The starting design was a 75-residue helical minibinder against guanylate kinase from unclassified Gammaproteobacteria.

Target: MRPGALFIISAPSGAGKTTLVQALRQRLAGLIVSVSHTTRPRRPGEQDGVAYYFVDDAEFMRMIAADTLLEHAVVFDHHYGTSRAFVERHIESGNDILLEIDWQGARQIKQHRPDAVSLYILPPSYLILEERLRARGDSPANIQRRMRGAYVELSHYDEYDYLVINENLDSALAEIEAIITAARNNYCLHRPYYDGLIKQLLEAASIIQ

Starting design: DEEIEEMKKGEDFDDFIFYSVLIVKNYKKTGDIESFEKQFNILLEALKEIYKDNPKFGEFVLKEVLKVIAKLLKQ

Predicted starting complex, target first:
């Protein structure tokens, strides 16, 4: 059985990443989206184990001390982290795993798993990020602050294996699907799996020759 | 309502506003009603799935999406 591949998806805030990921869950068999742990307080209507596993600071620190997190970062004064055991179990079961994490977590994953496939979602323009804040009703001061934060996030684009411009919802989904499904055939990612069959084929052919 | 105001801080709500802006701007640029309908239907299915266990907030988000779309189409 082929082990799963590990995928990372990041985007600047407000570039539509979360909705794309939800749509991908419905479209790709064998793809598991990881649920992060966070110290951010649960909002009304959020359920534990759906968007996040909500924990307090003390528990998060215990998870770090016990080395149970594959990556963790502080984002807007709250901790976020990915369970090591959850990821490893699903990869071993032959499922592809998608991590919804930022550039800080992506770096940590790449250090441990340089064969992880990372994608960065780009908005079609900087202006559209600003316009969605205006459509939301944000004050001019808040818009300016959030747009400065977007610059920092965007500046890490070149740390990723793939860039996907979210010009159009259905085409962005198709591009991400193509990247994920193509990775299933990447020989460098899956050498032991393919080398088993290759060895058998070459042995059989050499006998006939 | 306080519950709604807290839920509006989530990334999901932000995404739905972003796509509302995106699909209208694409439509105004191209005039392609079939593409608009396709993208809106994808957005609607995502909204239903994300808020399937919280229909009160799902209804609120849909109303906001429709308000944004209507406002931008008038411009």
């Amino acid at each position: 059985m082929r082990p799963g591949a590990l995928f990372i998806i990041s985007a600047p805030s407000g570039a539509g990443k979360t909705t794309l990921v939800q749509a991908l869950r419905q479209r790709l068999a064998g793809l598991i989206v990881s649920v992060s742990h966070t110290t951010r307080p649960r909002r009304p209507g959020e359920q534990d184990g759906v968007a996040y596993y909500f924990v307090d600071d003390a528990e998060f620190m215990r998870m770090i001390a016990a080395d149970t997190l594959l990556e963790h970062a502080v984002v807007f004064d709250h901790h976020y982290g990915t369970s090591r055991a959850f990821v490893e179990r699903h990869i071993e079961s032959g499922n592809d795993i998608l991590l919804e994490i930022d550039w800080q977590g992506a770096r940590q994953i790449k250090q441990h798993r340089p064969d992880a496939v990372s994608l960065y979602i780009l908005p079609p323009s900087y202006l559209i990020l600003e316009e969605r804040l205006r459509a939301r009703g944000d004050s001019p001061a808040n818009i300016q602050r959030r747009m400065r934060g977007a610059y920092v996030e965007l500046s890490h684009y070149d740390e990723y294996d793939y860039l996907v411009i979210n010009e159009n919802l259905d085409s962005a989904l198709a591009e991400i699907e193509a990247i994920i499904t193509a990775a299933r055939n990447n020989y460098c990612l899956h050498r032991p799996y393919y080398d088993g069959l290759i060895k058998q084929l070459l042995e059989a052919a050499s006998i006939i020759q | 309502d306080e519950e709604i105001e807290e839920m509006k801080k989530g990334e999901d709500f932000d995404d739905f506003i972003f796509y509302s802006v995106l699909i209208v701007k694409n439509y105004k640029k191209t005039g392609d009603i079939e593409s608009f309908e396709k993208q809106f239907n994808i957005l609607l299915e995502a909204l239903k799935e994300i808020y399937k266990d919280n229909p009160k907030f799902g209804e609120f988000v849909l109303k906001e999406v429709l308000k944004v779309i209507a406002k931008l189409l008038k411009q």

All structures and outcomes here were computed, and none was confirmed by experiment.

The binder's helix 2 made most of the contacts. On one side, its D14, I17, F18 and V21 lay along the target helix carrying I128, R132 and R136. Its D15 and Y19 hydrogen-bonded around target G16 and T19, and its L22 rested on target P124 and E167. Helix 3 covered target N168 to D170 and reached Q22 and Q26, while helix 1 touched target P44. Each mutant was made from, and compared with, the baseline, meaning the best design up to that point.

## Mutant 1: I17D

With I17D, predicted affinity fell. The isoleucine, in helix 2, had packed against target R132, A135 and R136. Aspartate formed salt bridges with both arginines but kept only the packing on R132. Arginine offers a long aliphatic stem as well as a charge, and covering those stems and A135 was probably worth more than extra ion pairs.

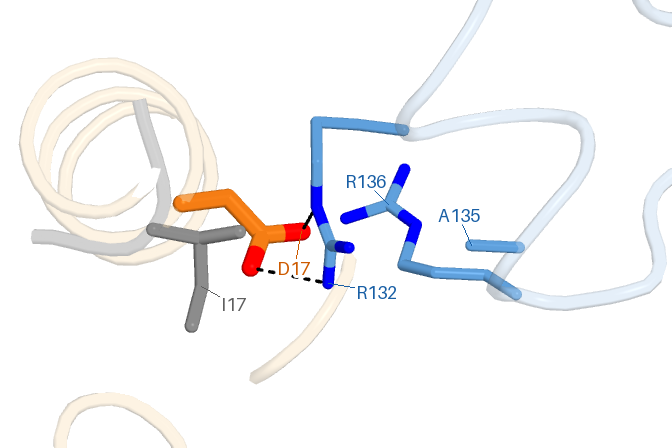
I17D beside target R132, A135 and R136, with the old side chain in gray, the new one in orange and target residues in blue. In every panel, a dashed line is a polar contact in that particular model; the description keeps to bonds found in a majority of the models.

## Mutant 2: L22K

L22K was predicted to be severely damaging. Leucine had sat against target P124 and E167 from helix 2, and the lysine mutant could not be placed on the target with confidence. Although a nearby glutamate might seem to invite a positive charge, the site probably needed a snug nonpolar group.

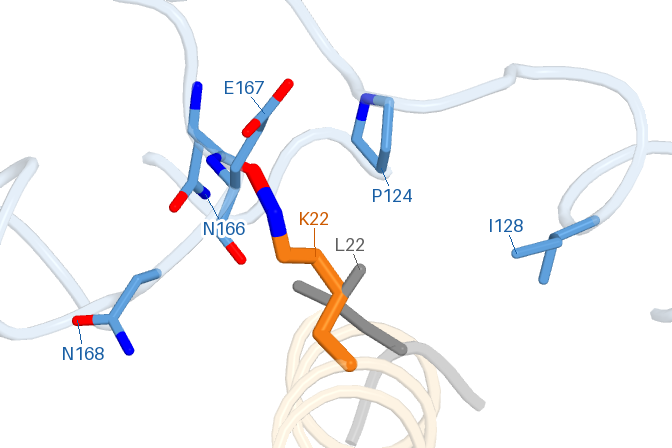
L22K with target P124, I128, N166, E167 and N168.

## Mutant 3: D14E+Y19H

D14E+Y19H, both in helix 2, left predicted affinity about the same. The longer acid at 14 kept the salt bridges to target R132 and R136 and added one to R146. Histidine at 19 retained tyrosine's packing on target G16, T19 and L169 and its hydrogen bond to N166, trading the bond to the G16 backbone for one to T19. Both edits largely preserved the old roles, which may explain the tolerance.

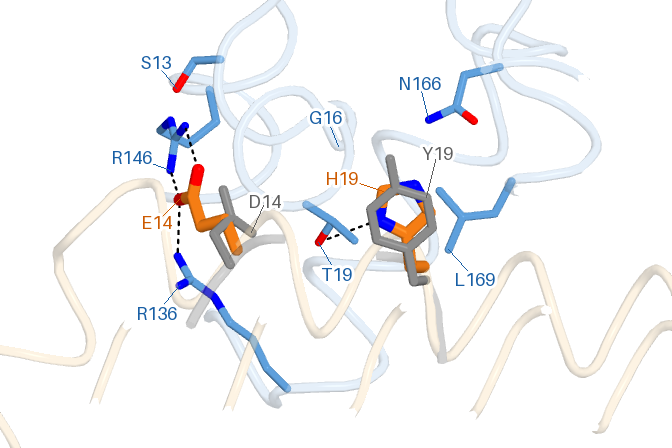
D14E+Y19H with target G16, T19, R136, R146, N166 and L169.

## Mutant 4: V21T+N54T

V21T+N54T was a poorer predicted binder. Valine in helix 2 had packed on target E131 and R132, whereas threonine packed on I128 instead. In the loop after helix 3, T54 settled against target G45, which asparagine had only grazed. Putting a hydroxyl into helix 2's nonpolar face is a plausible cause, though the edits were not separated.

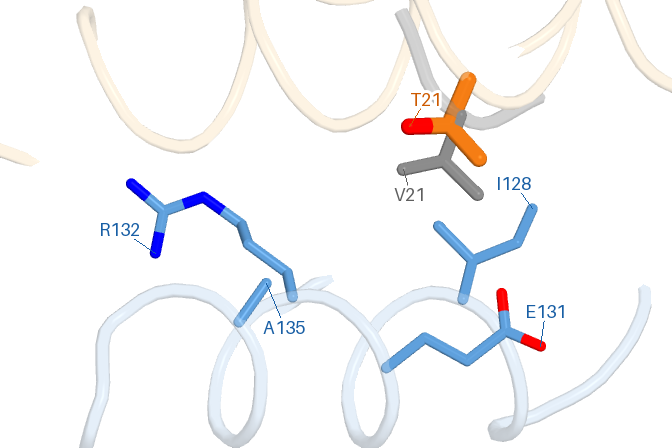
V21T with target I128, E131, R132 and A135.

## Mutant 5: F16L

F16L was predicted to be tolerated, with no clear gain or loss. The phenylalanine, although in helix 2, had no consistent contact with the target, and leucine only brushed target T19. One hydrophobic side chain apparently served as well as the other at this margin of the interface.

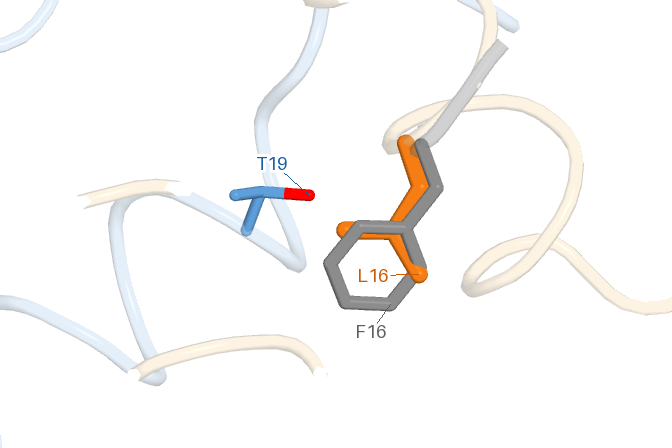
F16L next to target T19.

## Mutant 6: Q39K+I42E

Predicted affinity dropped with Q39K+I42E, both in helix 3. Lysine still packed on target N168 but lacked glutamine's hydrogen bond to the L169 backbone. Glutamate at 42 gave up isoleucine's packing on target L169 and put a negative charge beside D170, which also lost its salt bridge with binder K38. Either edit could have contributed, through the missing bond or through repulsion and reduced nonpolar contact.

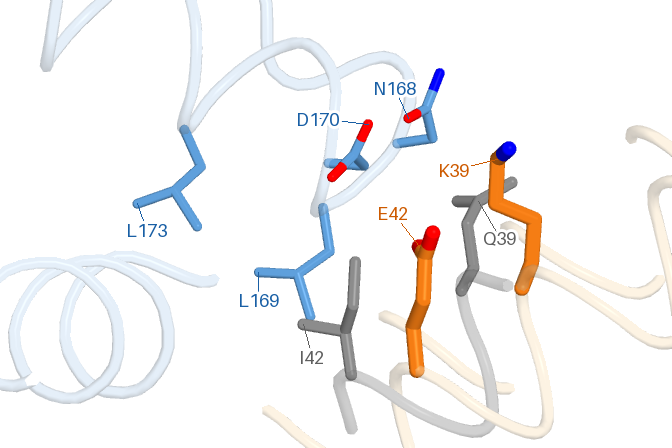
Q39K+I42E with target N168, L169, D170 and L173.

## Mutant 7: D15E+I50V

D15E+I50V was predicted to be damaging. Aspartate in helix 2 had hydrogen-bonded to the backbone of target T18 and T19 and to the T19 side chain. Glutamate added a bond to the K17 backbone and moved its side-chain bond to T18. In helix 3, valine at 50 touched target Q22 just as isoleucine had. Backbone amides suit a carboxylate of either length, and the contacts did not explain the decline.

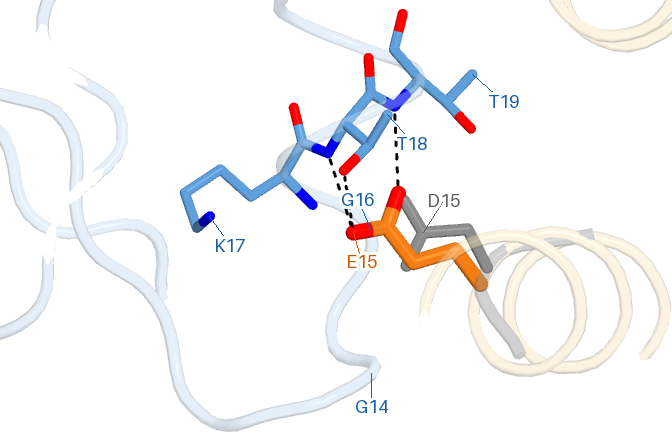
D15E with target G14, G16, K17, T18 and T19.

## Mutant 8: E11K

E11K lowered predicted affinity. Glutamate, near the start of helix 2, had hydrogen-bonded to target T18 while lying close to another acid, target E100. Lysine removed that like-charge pairing but scarcely reached T18. Other mutants lost the T18 bond without penalty, so the likelier problem was a positive charge near target K17 and the surrounding arginines.

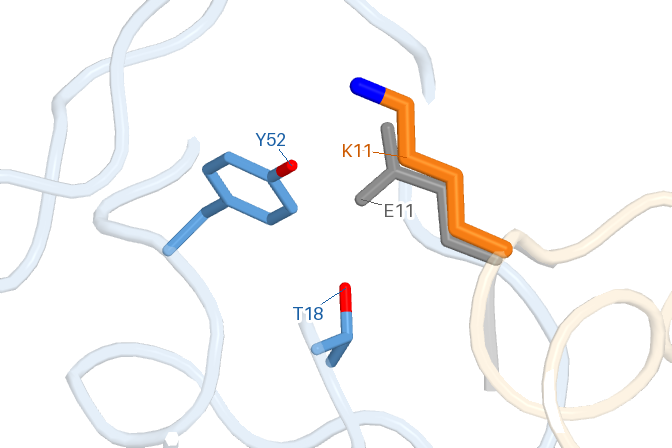
E11K with target T18 and Y52.

## Mutant 9: G10Y+F13V

G10Y+F13V gave a poorer predicted binder. Glycine, in the loop before helix 2, had been marginally in contact with target R43, and tyrosine made only a glancing contact with R136. In helix 2, valine lost phenylalanine's faint touch on R136. Binder E3 and E6 also came away from target P44. Replacing a flexible glycine may have displaced helix 1, but the role of F13V could not be excluded.

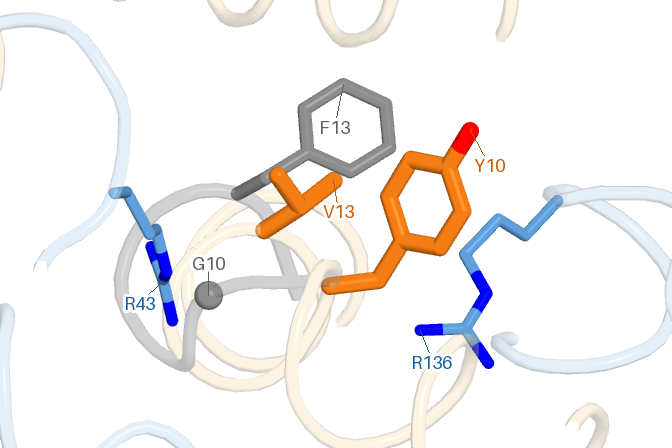
G10Y+F13V with target R43 and R136.

## Mutant 10: Y19N+K25N

With Y19N+K25N, both in helix 2, predicted affinity rose. Asparagine at 19 kept tyrosine's hydrogen bond to target N166 and its packing on L169, and bonded to T19 while giving up the contacts with G16. Binder D15 gained bonds to the backbone of target G16 and K17. At 25, asparagine lost lysine's salt bridge to target E131 and just skimmed I128.

A smaller polar residue at 19 may have let D15 settle closer to the target backbone, although neither edit was tested alone. This mutant became the baseline, and both edits were carried forward.

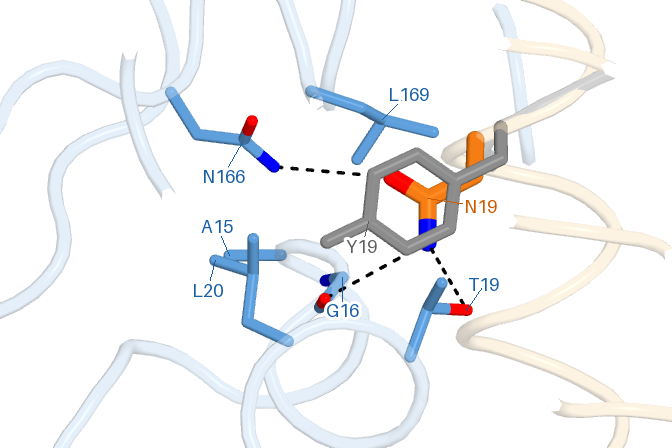
Y19N with target A15, G16, T19, L20, N166 and L169.

## Mutant 11: L22I+A46K

Predicted affinity fell sharply with L22I+A46K. In the new baseline, L22 packed on target P124, N166, E167 and L169. Isoleucine kept P124 and E167 and gained I128, but lost N166 and L169. In helix 3, alanine at 46 had fitted against target T19 and Q22, and lysine extended to hydrogen-bond with T18. The bond from binder N26 to the target E167 backbone and the salt bridge from binder K38 to target D170 both disappeared. Altered branching at 22, added bulk at 46, or both may have unseated the helices.

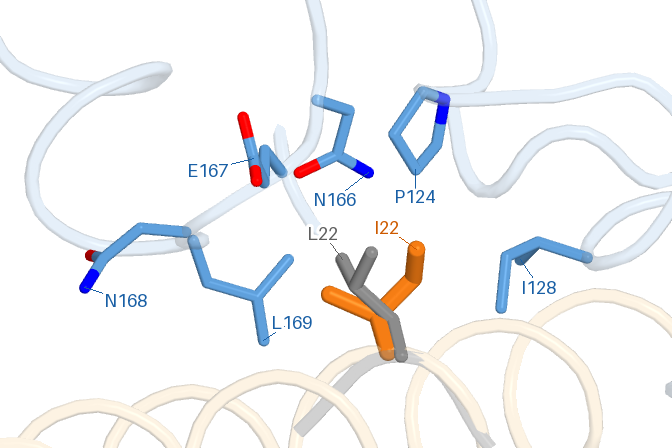
L22I with target P124, I128, N166, E167, N168 and L169.

## Mutant 12: D53Y

D53Y made no real difference to predicted affinity. Aspartate, in the loop after helix 3, had hydrogen-bonded to target Q47. Tyrosine kept a backbone hydrogen bond with Q47 and packed on target V50, while binder K38 lost its salt bridge to target D170. Gains and losses may have balanced, and the baseline was kept.

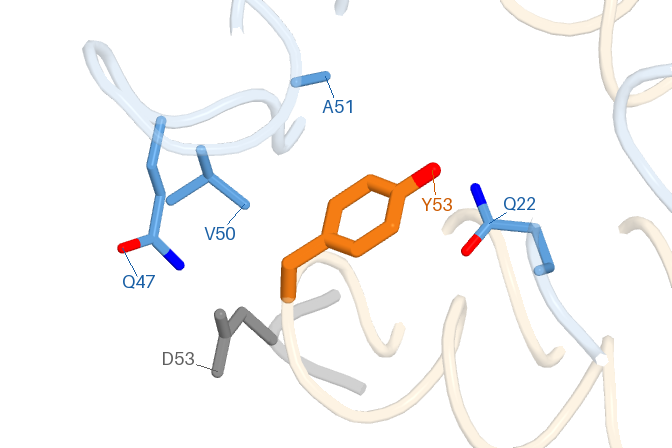
D53Y with target Q22, Q47, V50 and A51, the old binder superimposed on the new pose.

## Mutant 13: F13D+L22S

F13D+L22S, both in helix 2, was a much poorer predicted binder. Phenylalanine had packed on target R136 in this baseline, but aspartate found no lasting partner, and binder D14 and I17 also lost their packing on that arginine. Serine at 22 made only fleeting contact with target I128, N166 and E167, leaving leucine's site largely empty. The result fitted a need for nonpolar bulk at 22, though F13D may have shared the blame.

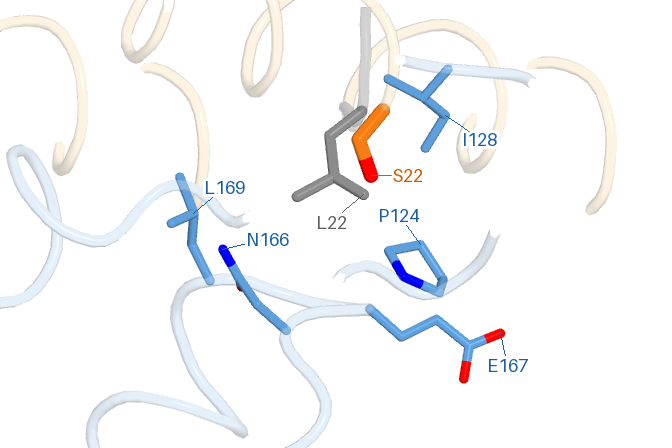
L22S with target P124, I128, N166, E167 and L169.

## Mutant 14: Q39W+D53A

Q39W+D53A was predicted to be strongly damaging. Tryptophan in helix 3 spread over target T19, L20, A23, L169, D170 and L173 and hydrogen-bonded to D170, but lost glutamine's bond to the L169 backbone. Alanine at 53 packed on target E46 instead of bonding to Q47. The whole binder shifted, breaking the salt bridge from its D14 to target R132 and helix 1's contacts with P44. The large ring may have won its contacts at the expense of the overall fit, though it was not tested without D53A.

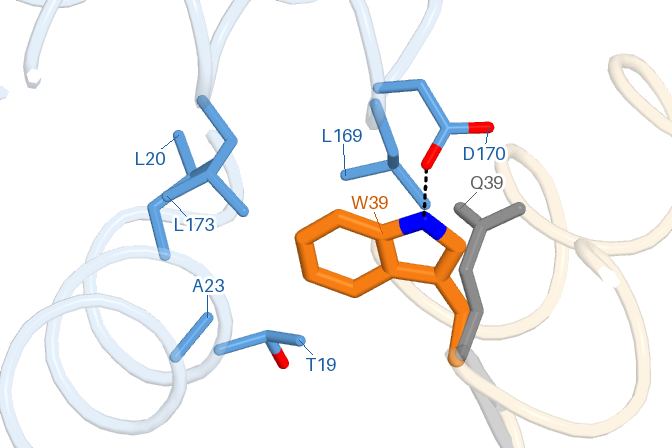
Q39W with target T19, L20, A23, L169, D170 and L173, the old binder superimposed on the new pose.

## Mutant 15: E6L+E11K

E6L+E11K brought predicted affinity down. In helix 1, E6 had formed a salt bridge with target R43 and packed on R43 and P44, and leucine kept only the P44 contact. E11 had lightly touched target S13 and G14, whereas lysine sat near the like charge of target K17. Both edits removed acids facing a basic surface, and E11K had already been unfavorable alone in the earlier baseline.

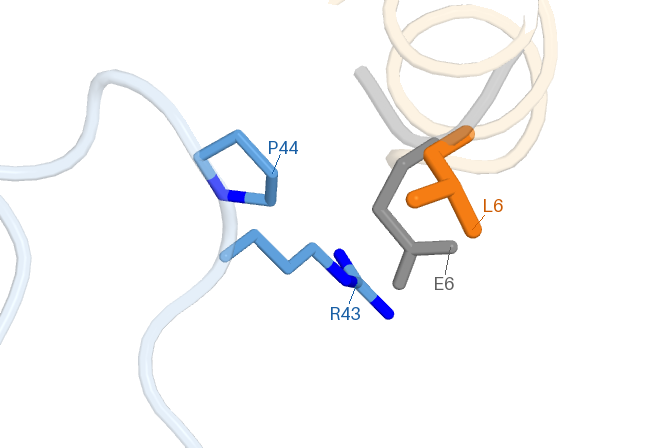
E6L with target R43 and P44.

## Mutant 16: D12E

D12E was predicted to be advantageous. Aspartate, early in helix 2, had packed against and hydrogen-bonded to target T18, yet glutamate hardly touched it. Elsewhere, binder F16 gained packing on target T19 and binder L22 lost its contact with L169. These contacts offered no clear reason for the gain, though glutamate is generally more favorable within a helix and preserved the negative charge. The edit was carried forward into a new baseline.

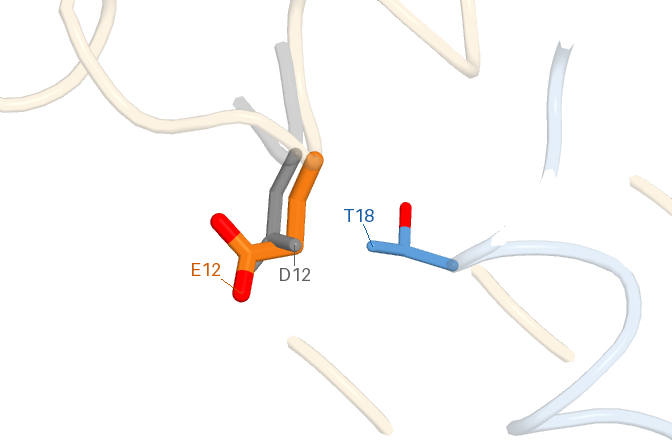
D12E next to target T18.

## Mutant 17: E3K

With E3K in helix 1, predicted affinity declined. Lysine packed on target P44 as glutamate had, but binder N54 lost its hydrogen bond and packing at target G45, and binder F16 left target T19. The charge reversal near target R43 may have disturbed this edge of the interface, although no direct repulsion was seen.

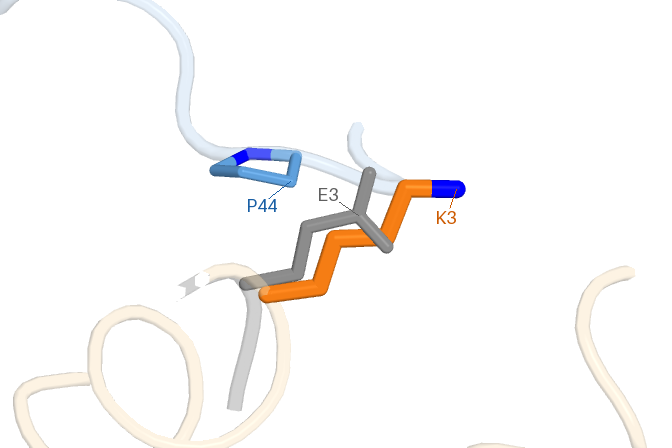
E3K next to target P44.

## The final design and what the target favors

The best design was mutant 16, carrying D12E+Y19N+K25N. It was a far better predicted binder than the starting design, with a confidently modelled interface.

Final design: DEEIEEMKKGEEFDDFIFNSVLIVNNYKKTGDIESFEKQFNILLEALKEIYKDNPKFGEFVLKEVLKVIAKLLKQ

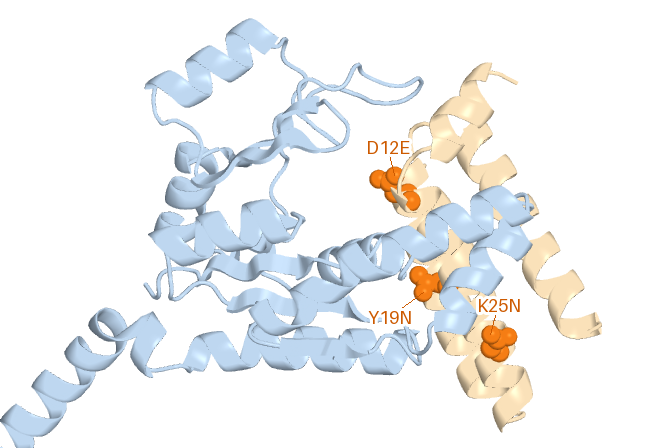
The final complex, with the target in pale blue, the binder in pale orange and the side chains that differ from the start as orange spheres.

The predictions favored an interface carried by helix 2, with a nonpolar face of I17, F18, V21 and L22 covering target P124, I128, A135 and the stems of R132 and R136. Leucine at 22 looked especially important, since every mutant replacing it fared far worse, though only L22K stood alone.

Next to that face, the predictions favored acids: one at 14 for target R132 and R136, aspartate at 15 for the backbone around target G16 and T18, and glutamate at 3, 11 and 12. In the final model, binder E11 paired with target K17. The favored combination also had asparagine at 19, bonding to target G16, T19 and N166, and at 25, bonding to target E131. On helix 3, it kept Q39 for the target L169 backbone and I42 for the side chains of L169 and L173. Positions 16 and 53 each tolerated a substitution.

The predictions argued against lysine at 3 or 11, charged or polar residues in the nonpolar face and, less certainly, an acid at 42 or large side chains at 39 and 46. Extra salt bridges or contacts did not raise predicted affinity when they came at the cost of existing packing or shifted the binder's position.